A tyrosine on a loop of the target, an anti-sigma factor antagonist from Nocardiopsaceae, marks the site, with a proline, a valine and a methionine close by. The binder is a nanobody.

Target sequence: MANDAGFSVRERFRCSGATVVPVHGEIDLATADHLRDRLLRTARHRAHDCLVVDMSGLDFFDASGVRSLVAVHHELTRQGRHLALAEPAPVAARVIQALELESLFEVYPVVRMARAHADGRPVHHAPDTGCTVPGTS

Starting nanobody: QVQLQESGGGLVQAGGSLRLSCAASGYTGSFNIMAWYRQAPGKEREFVAAIDKDGDPAYADSVKGRFTISRDNAKNTVYLQMNSLKPEDTAVYYCAAYLWSRAPGRTYWGQGTQVTVSS

In silico complex, binder last:
Amino acid sequence: MANDAGFSVRERFRCSGATVVPVHGEIDLATADHLRDRLLRTARHRAHDCLVVDMSGLDFFDASGVRSLVAVHHELTRQGRHLALAEPAPVAARVIQALELESLFEVYPVVRMARAHADGRPVHHAPDTGCTVPGTS
Amino acid sequence: QVQLQESGGGLVQAGGSLRLSCAASGYTGSFNIMAWYRQAPGKEREFVAAIDKDGDPAYADSVKGRFTISRDNAKNTVYLQMNSLKPEDTAVYYCAAYLWSRAPGRTYWGQGTQVTVSS
Repeated sequence: MANDAGFSVRERFRCSGATVVPVHGEIDLATADHLRDRLLRTARHRAHDCLVVDMSGLDFFDASGVRSLVAVHHELTRQGRHLALAEPAPVAARVIQALELESLFEVYPVVRMARAHADGRPVHHAPDTGCTVPGTS
Repeated sequence: QVQLQESGGGLVQAGGSLRLSCAASGYTGSFNIMAWYRQAPGKEREFVAAIDKDGDPAYADSVKGRFTISRDNAKNTVYLQMNSLKPEDTAVYYCAAYLWSRAPGRTYWGQGTQVTVSS
């Protein structure tokens, strides 16, 4: 049904909450598939949440990491769910800027602000929703 | 169409202060987030400060206690008061505005203003 097909003017996505997934270390050809699988597993366990990838702990990030995030983005979009990126460490920020990934991903400077956007609220944020992921300040 | 215009950059001695402004035109509502980023030569663009529609700020660790972000929603303008400036604060400072009311969400960027801190 077209009215249930993901994004609409009244709703940007169909999530009832958000799960923040911290990512640390190096994401390269050797580790990118594990990142993809972890994010998809998390999405299955949190079936009603959009995901926020906290990129603040990355030491390295390249095109293989981008491909993993794109795969997760596509899967969540098929489900009417949203993937947001937050707090990219300098190495990830460089890749995001160089590849203009802000045209594909919503990239936020802080997790708190990404979480508010990903809570399925279509217009203005709610500063504290009560049932959000703890410790994301 | 939305346009962001930064002003207030310049040359300042270490320990000095500058106040940056960024005015948005072409949108009559309030942006969800307004933010400042900076980029030094040869480095990636980095987050400096952000402020949401309710006036709740966030800062990068490197500027906490020295910089203050504020916004005037009636003028669609965001400010960055920069005190106790250091040579490592030298960069082009960019204004960004985030709008969630349209799908996909839109981020708007200014052209940047140079801040140079001499020792």

All structures and outcomes here come from computation, and none from experiment. Numbering runs sequentially along each chain rather than by an antibody scheme, and residues belong to the nanobody unless marked as the target's. Each round is compared with the baseline, the best design so far.

Q: K53 in CDR2 has no stable contact with the target. What does K53->S do?

A: The modelled interface is about as good as before, so the baseline stays. The pose shifts, but serine finds no partner either.

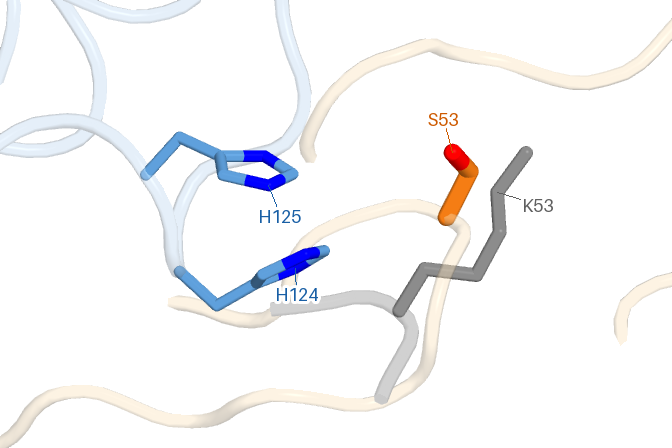
K53->S near target H124 and H125, with the old side chain gray, the new one orange and target residues blue. Each close-up shows one of several predicted models, with close polar atoms joined by dashes; some don't hold up in repeat predictions, and the text doesn't count them.

Q: A50 lies against target M113, D52 forms a salt bridge with target R112, and Y98 rests on target Y108 and P109. What follows from A50->I and D52->I in CDR2 with Y98->V in CDR3?

A: The modelled interface deteriorates sharply, and the set is dropped. No reliable pose emerges. Crowding, a lost charge or a lost ring could each contribute.

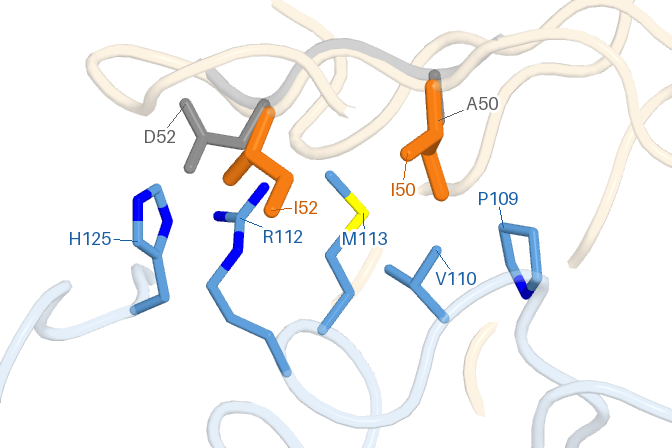
D52->I and A50->I with target P109, V110, R112 and M113.

Q: S30 in CDR1 makes no lasting contact. Does S30->T matter?

A: Predicted binding hardly changes, and the baseline stands. The added methyl group engages nothing on the target.

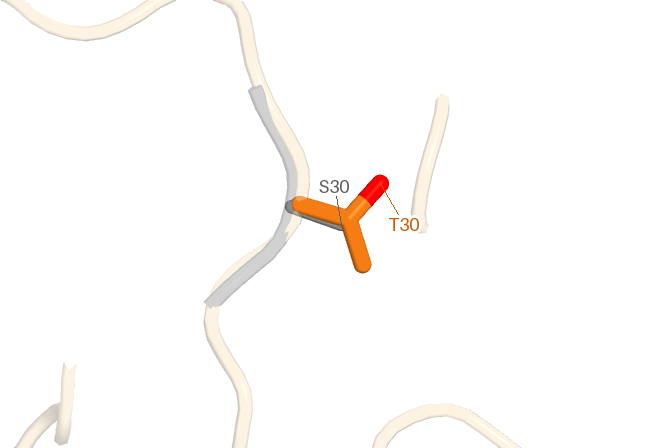
S30->T, with no target residue near enough to draw.

Q: The backbone of G105 in CDR3 hydrogen-bonds to target E106. How does G105->M fare?

A: It is predicted to bind about as well and is not kept. In a shifted pose, methionine lies along target E106, V107 and Y108, while Y98 leaves target Y108. Gains and losses may cancel.

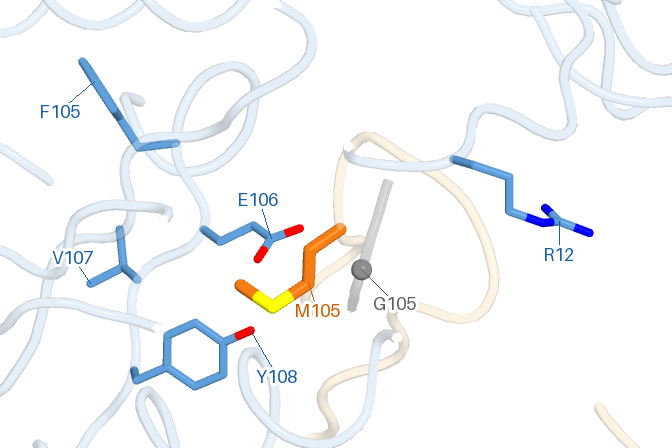
G105->M beside target E106, V107 and Y108.

Q: W100 in CDR3 hydrogen-bonds to target Y108 and presses against target Y108, A116 and H117. What happens with W100->P?

A: The modelled interface holds about level, leaving the baseline in place. The pose moves, proline has no steady partner, and G105 loses its bond to target E106. The contacts do not explain why this costs so little.

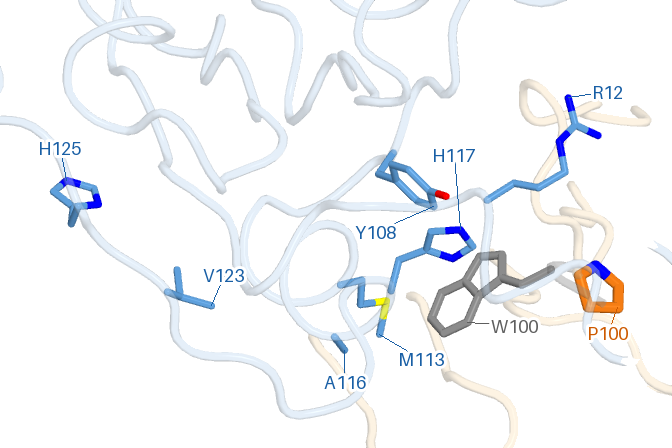
W100->P with target Y108, A116 and H117.

Q: What if G105, with its backbone bond to target E106, undergoes G105->Q?

A: Predicted binding is much the same, and glycine stays. Glutamine makes no consistent contact in the altered pose, which suggests that the bond is dispensable.

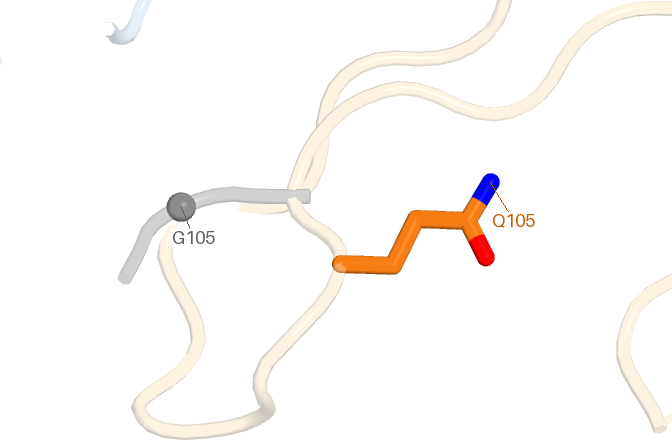
G105->Q, with no target residue in drawing range.

Q: A50 puts its methyl group against target M113. What is the effect of A50->N alone?

A: The variant is predicted to bind far more weakly and is discarded. It cannot be placed confidently on the target. A larger, polar amide probably fits poorly against the nonpolar methionine.

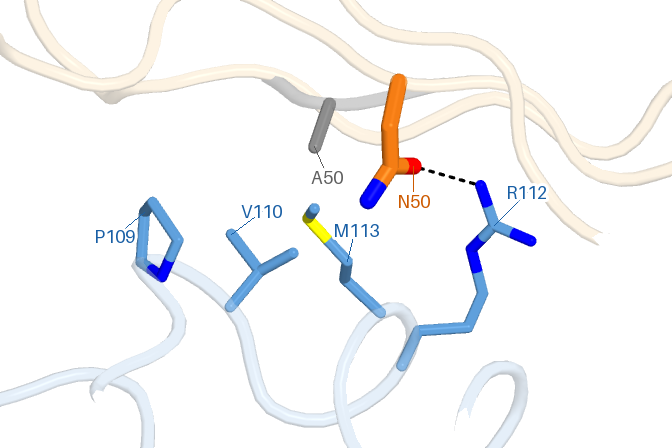
A50->N with target P109, V110, R112 and M113.

Q: S30 and K53 lack steady partners, while W100 meets target Y108, A116 and H117. How do S30->T, K53->S and W100->Y fare together?

A: The modelled interface improves, and all three enter the baseline. The pose shifts, with Y100 against target Y108 and H117, and Y98 off target Y108. T30 and S53 remain unengaged and were each neutral alone, so the smaller aromatic ring is the likeliest cause, though this round does not isolate it.

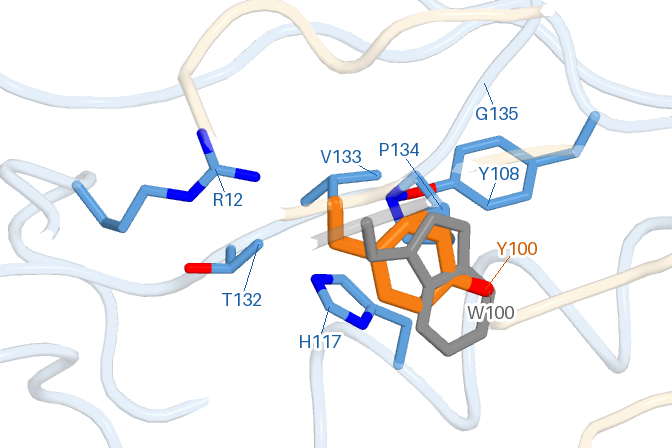
W100->Y with target residues including Y108, H117 and T132.

Q: R102 in CDR3 has a backbone hydrogen bond to target R12. What does R102->G bring?

A: This design is predicted to bind more tightly and becomes the baseline. In the new pose, G102 takes over from G105 in bonding to target E106. Y100 gains a hydrogen bond to the backbone of target V107, I33 reaches target P109, and P104 meets target L104. Glycine's flexibility plausibly lets CDR3 settle along the target loop.

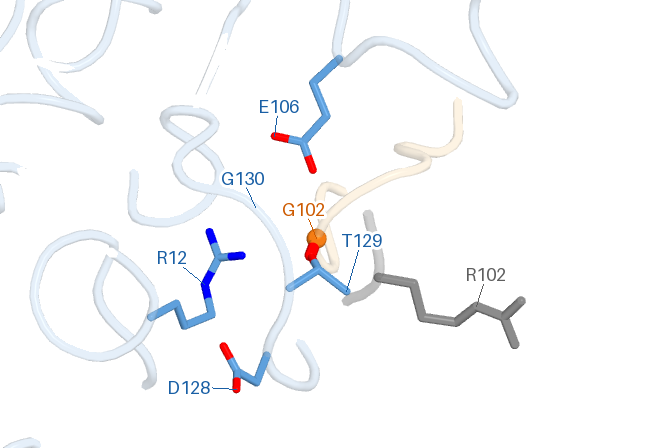
R102->G with target residues including R12 and E106.

Q: A50 still sits against target M113. What comes of A50->H?

A: Predicted binding is much weaker, so alanine stays. There is no trustworthy pose to inspect, but the parallel with asparagine suggests too little room for a larger polar group.

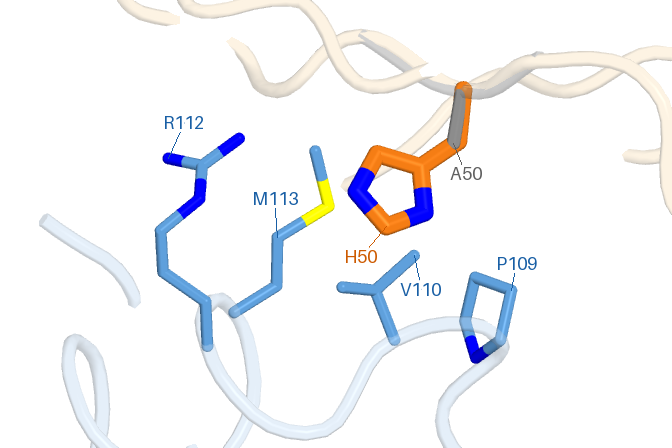
A50->H with target P109, V110, R112 and M113.

Q: Y100 contacts target E106, Y108, H117 and T132 and bonds to target V107. G102 bonds to target E106, and A103 grazes target H73, L104 and E106. What about Y100->P, G102->S and A103->L?

A: The modelled interface deteriorates, and none is kept. Proline is unengaged, S102 brushes target R121, and L103 meets target F13. The shifted pose gains salt bridges from R45 to target E102 and from D52 to target R112, but I33, E44 and P104 each lose packing. Losing CDR3's hydrogen bonds may outweigh the gains.

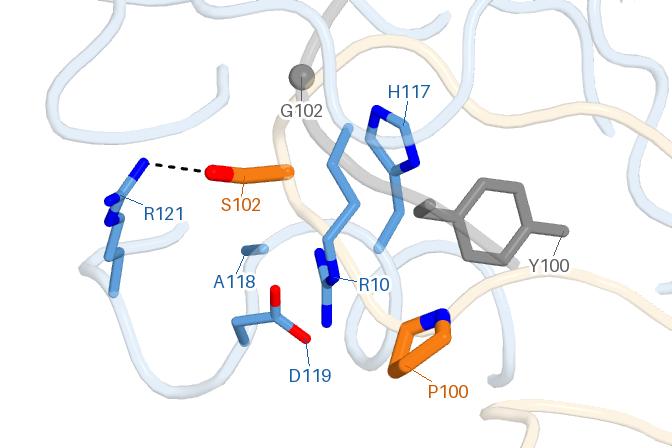
Y100->P and G102->S near target R10, H117 and R121.

Q: T30 has no steady partner, D52 only skims target M113, and S101 just reaches target E106. What do T30->H, D52->L and S101->F do?

A: The trio is predicted to bind more weakly and is set aside. H30 stays free, L52 lies against target M113 and A116, and F101 grazes target R121. Salt bridges form elsewhere as the pose moves, but I33 leaves target P109, E44 leaves target P90, and Y100 leaves target E106. The added bulk may displace better packing.

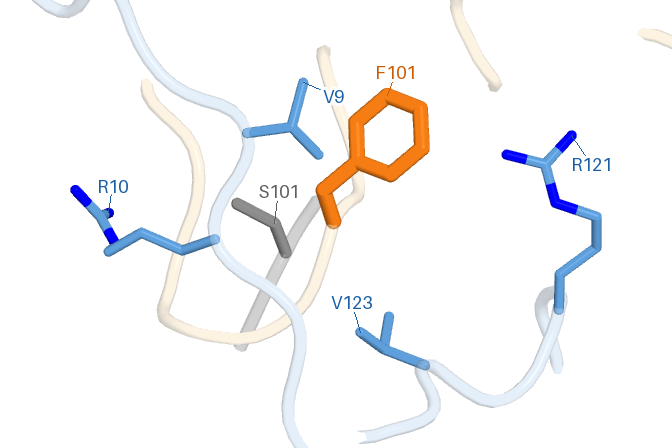
S101->F near target V9, R10, R121 and V123.

Q: D52 and S101 lightly touch target M113 and E106 respectively, and Y100 lies along target E106 to Y108. How do D52->N, Y100->P and S101->R compare?

A: Predicted binding weakens, and the baseline holds. With the pose altered, R101 rests on target H82 and H117, N52 skims target M113, and P100 only brushes target E106. The missing tyrosine is a plausible cause, although three mutations leave room for doubt.

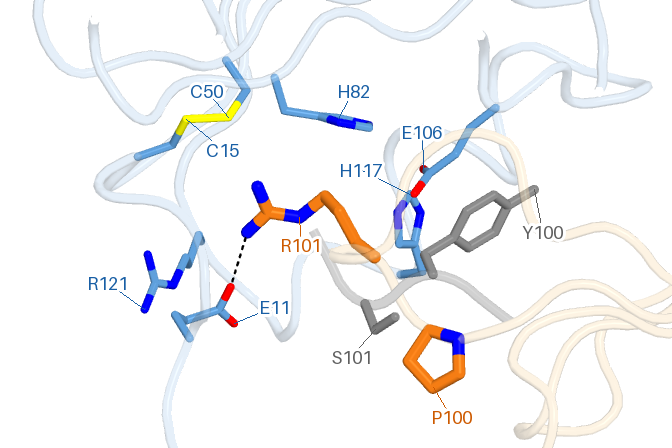
S101->R and Y100->P with target H82, E106 and H117.

Q: P57 in CDR2 hydrogen-bonds through its backbone to target R112. What does P57->T change?

A: The modelled interface is neither better nor worse overall, and proline stays. Threonine keeps the bond despite a shift in pose, as might be expected of a main-chain contact.

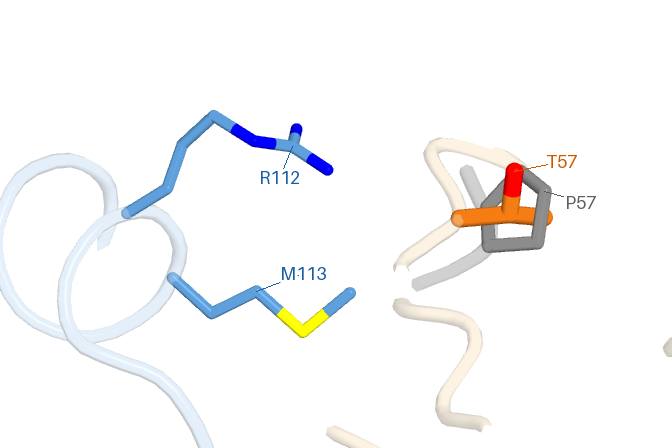
P57->T beside target R112 and M113.

Q: T30 holds no regular contact with the target. What is the result of T30->I?

A: Predicted binding stays about level, so the mutation is not adopted. Isoleucine is as unengaged as serine and threonine, suggesting that this position lies outside the working interface.

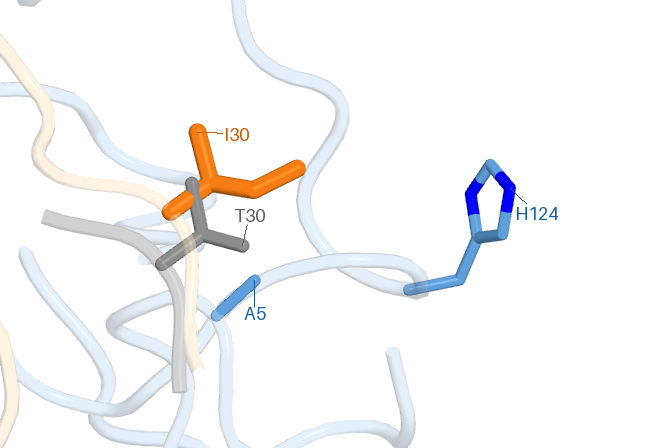
T30->I with target A5 and H124.

Q: Y100 touches target E106, Y108, H117 and T132 and bonds to the backbone of target V107. What does Y100->P do by itself?

A: The modelled interface deteriorates, and tyrosine stays. Proline makes no stable contact. In the changed pose, S101 bonds to target H117 and R45 pairs with target E102, while E44 comes off target P90 and T107 off target E102. Proline matched tryptophan in an earlier baseline, so tyrosine appears to supply something both lack.

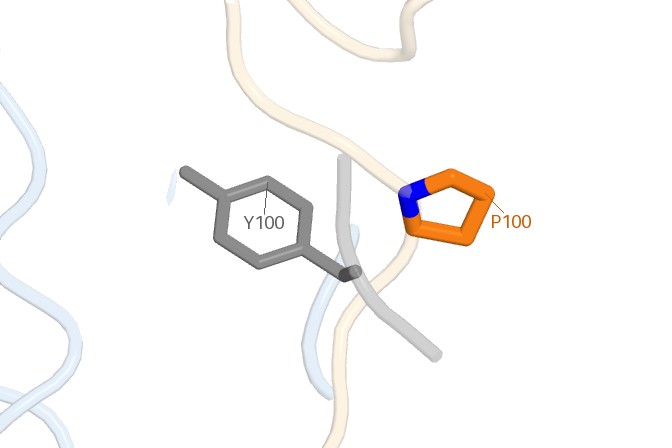
Y100->P, with no target residue close enough to show.

Q: Starting from the same Y100 contacts, including the bond to target V107, how does Y100->W fare?

A: It is predicted to bind far more weakly and is rejected. Tryptophan again bonds to target Y108 and lies against target Y108, A116 and H117, but the bond to target V107 is gone and P104 leaves target L104 as the pose shifts. The larger ring probably holds CDR3 in a less suitable position.

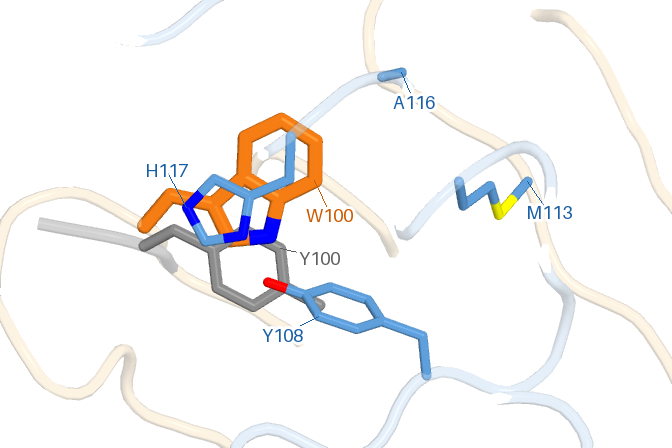
Y100->W with target Y108, M113, A116 and H117.

Q: P104 in CDR3 rests against target S103 and L104. What follows from P104->G?

A: The modelled interface improves, giving a new baseline. Glycine itself only brushes target E102 through E106. In the adjusted pose, however, the G102 backbone bonds to target H82 and G105 bonds backbone to backbone with target E102, while T107 loses its packing there. Removing proline's rigid ring may free neighbouring residues to reach these partners.

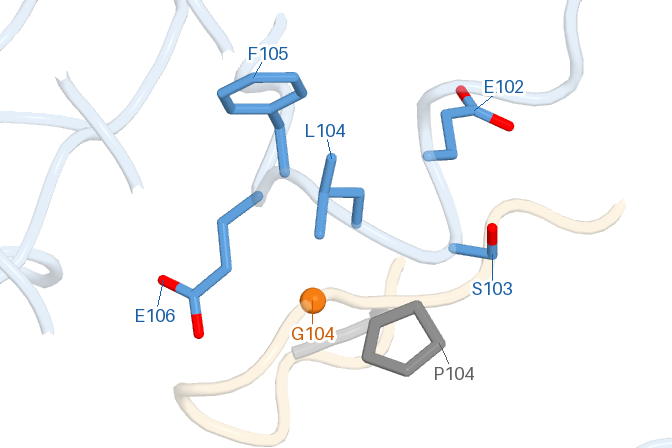
P104->G along target E102, S103, L104, F105 and E106.

The best design carries S30->T, K53->S, W100->Y, R102->G and P104->G. Its interface is modelled with confidence, and it is predicted to bind far more tightly than the start.

Final nanobody: QVQLQESGGGLVQAGGSLRLSCAASGYTGTFNIMAWYRQAPGKEREFVAAIDSDGDPAYADSVKGRFTISRDNAKNTVYLQMNSLKPEDTAVYYCAAYLYSGAGGRTYWGQGTQVTVSS

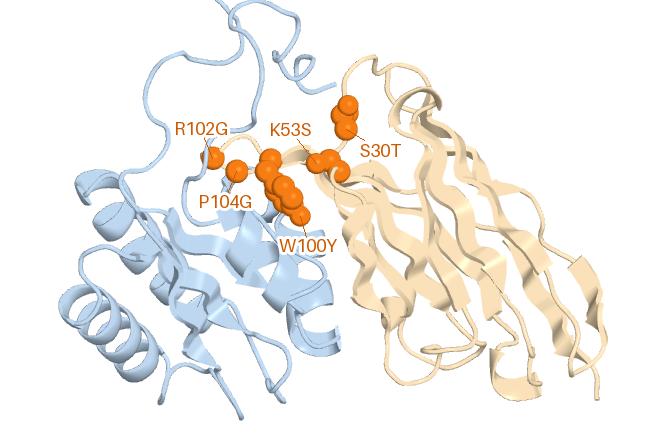
The whole final complex, with the target pale blue, the nanobody pale orange and side chains that differ from the start as orange spheres.

The predictions favor a binder that covers the largely nonpolar patch of target Y108, P109, V110 and M113, here using I33, F47, A50, A58 and Y98. Position 50 appears to need a small side chain. Around this patch, E44 forms a salt bridge with target R94, D52 hydrogen-bonds to target H117, and the backbone at 57 bonds to target R112.

In CDR3, they favor tyrosine at 100, which packs against target E106 and Y108 and bonds to the backbone of target V107. They also favor glycines at 102 and 104, in a loop whose backbone bonds to target H82, E102 and E106. Positions 30, 53, 57 and 105 tolerate the single mutations tried. The changes to avoid are larger residues at 50, tryptophan or proline in place of Y100, and combinations that gain salt bridges at the cost of established packing.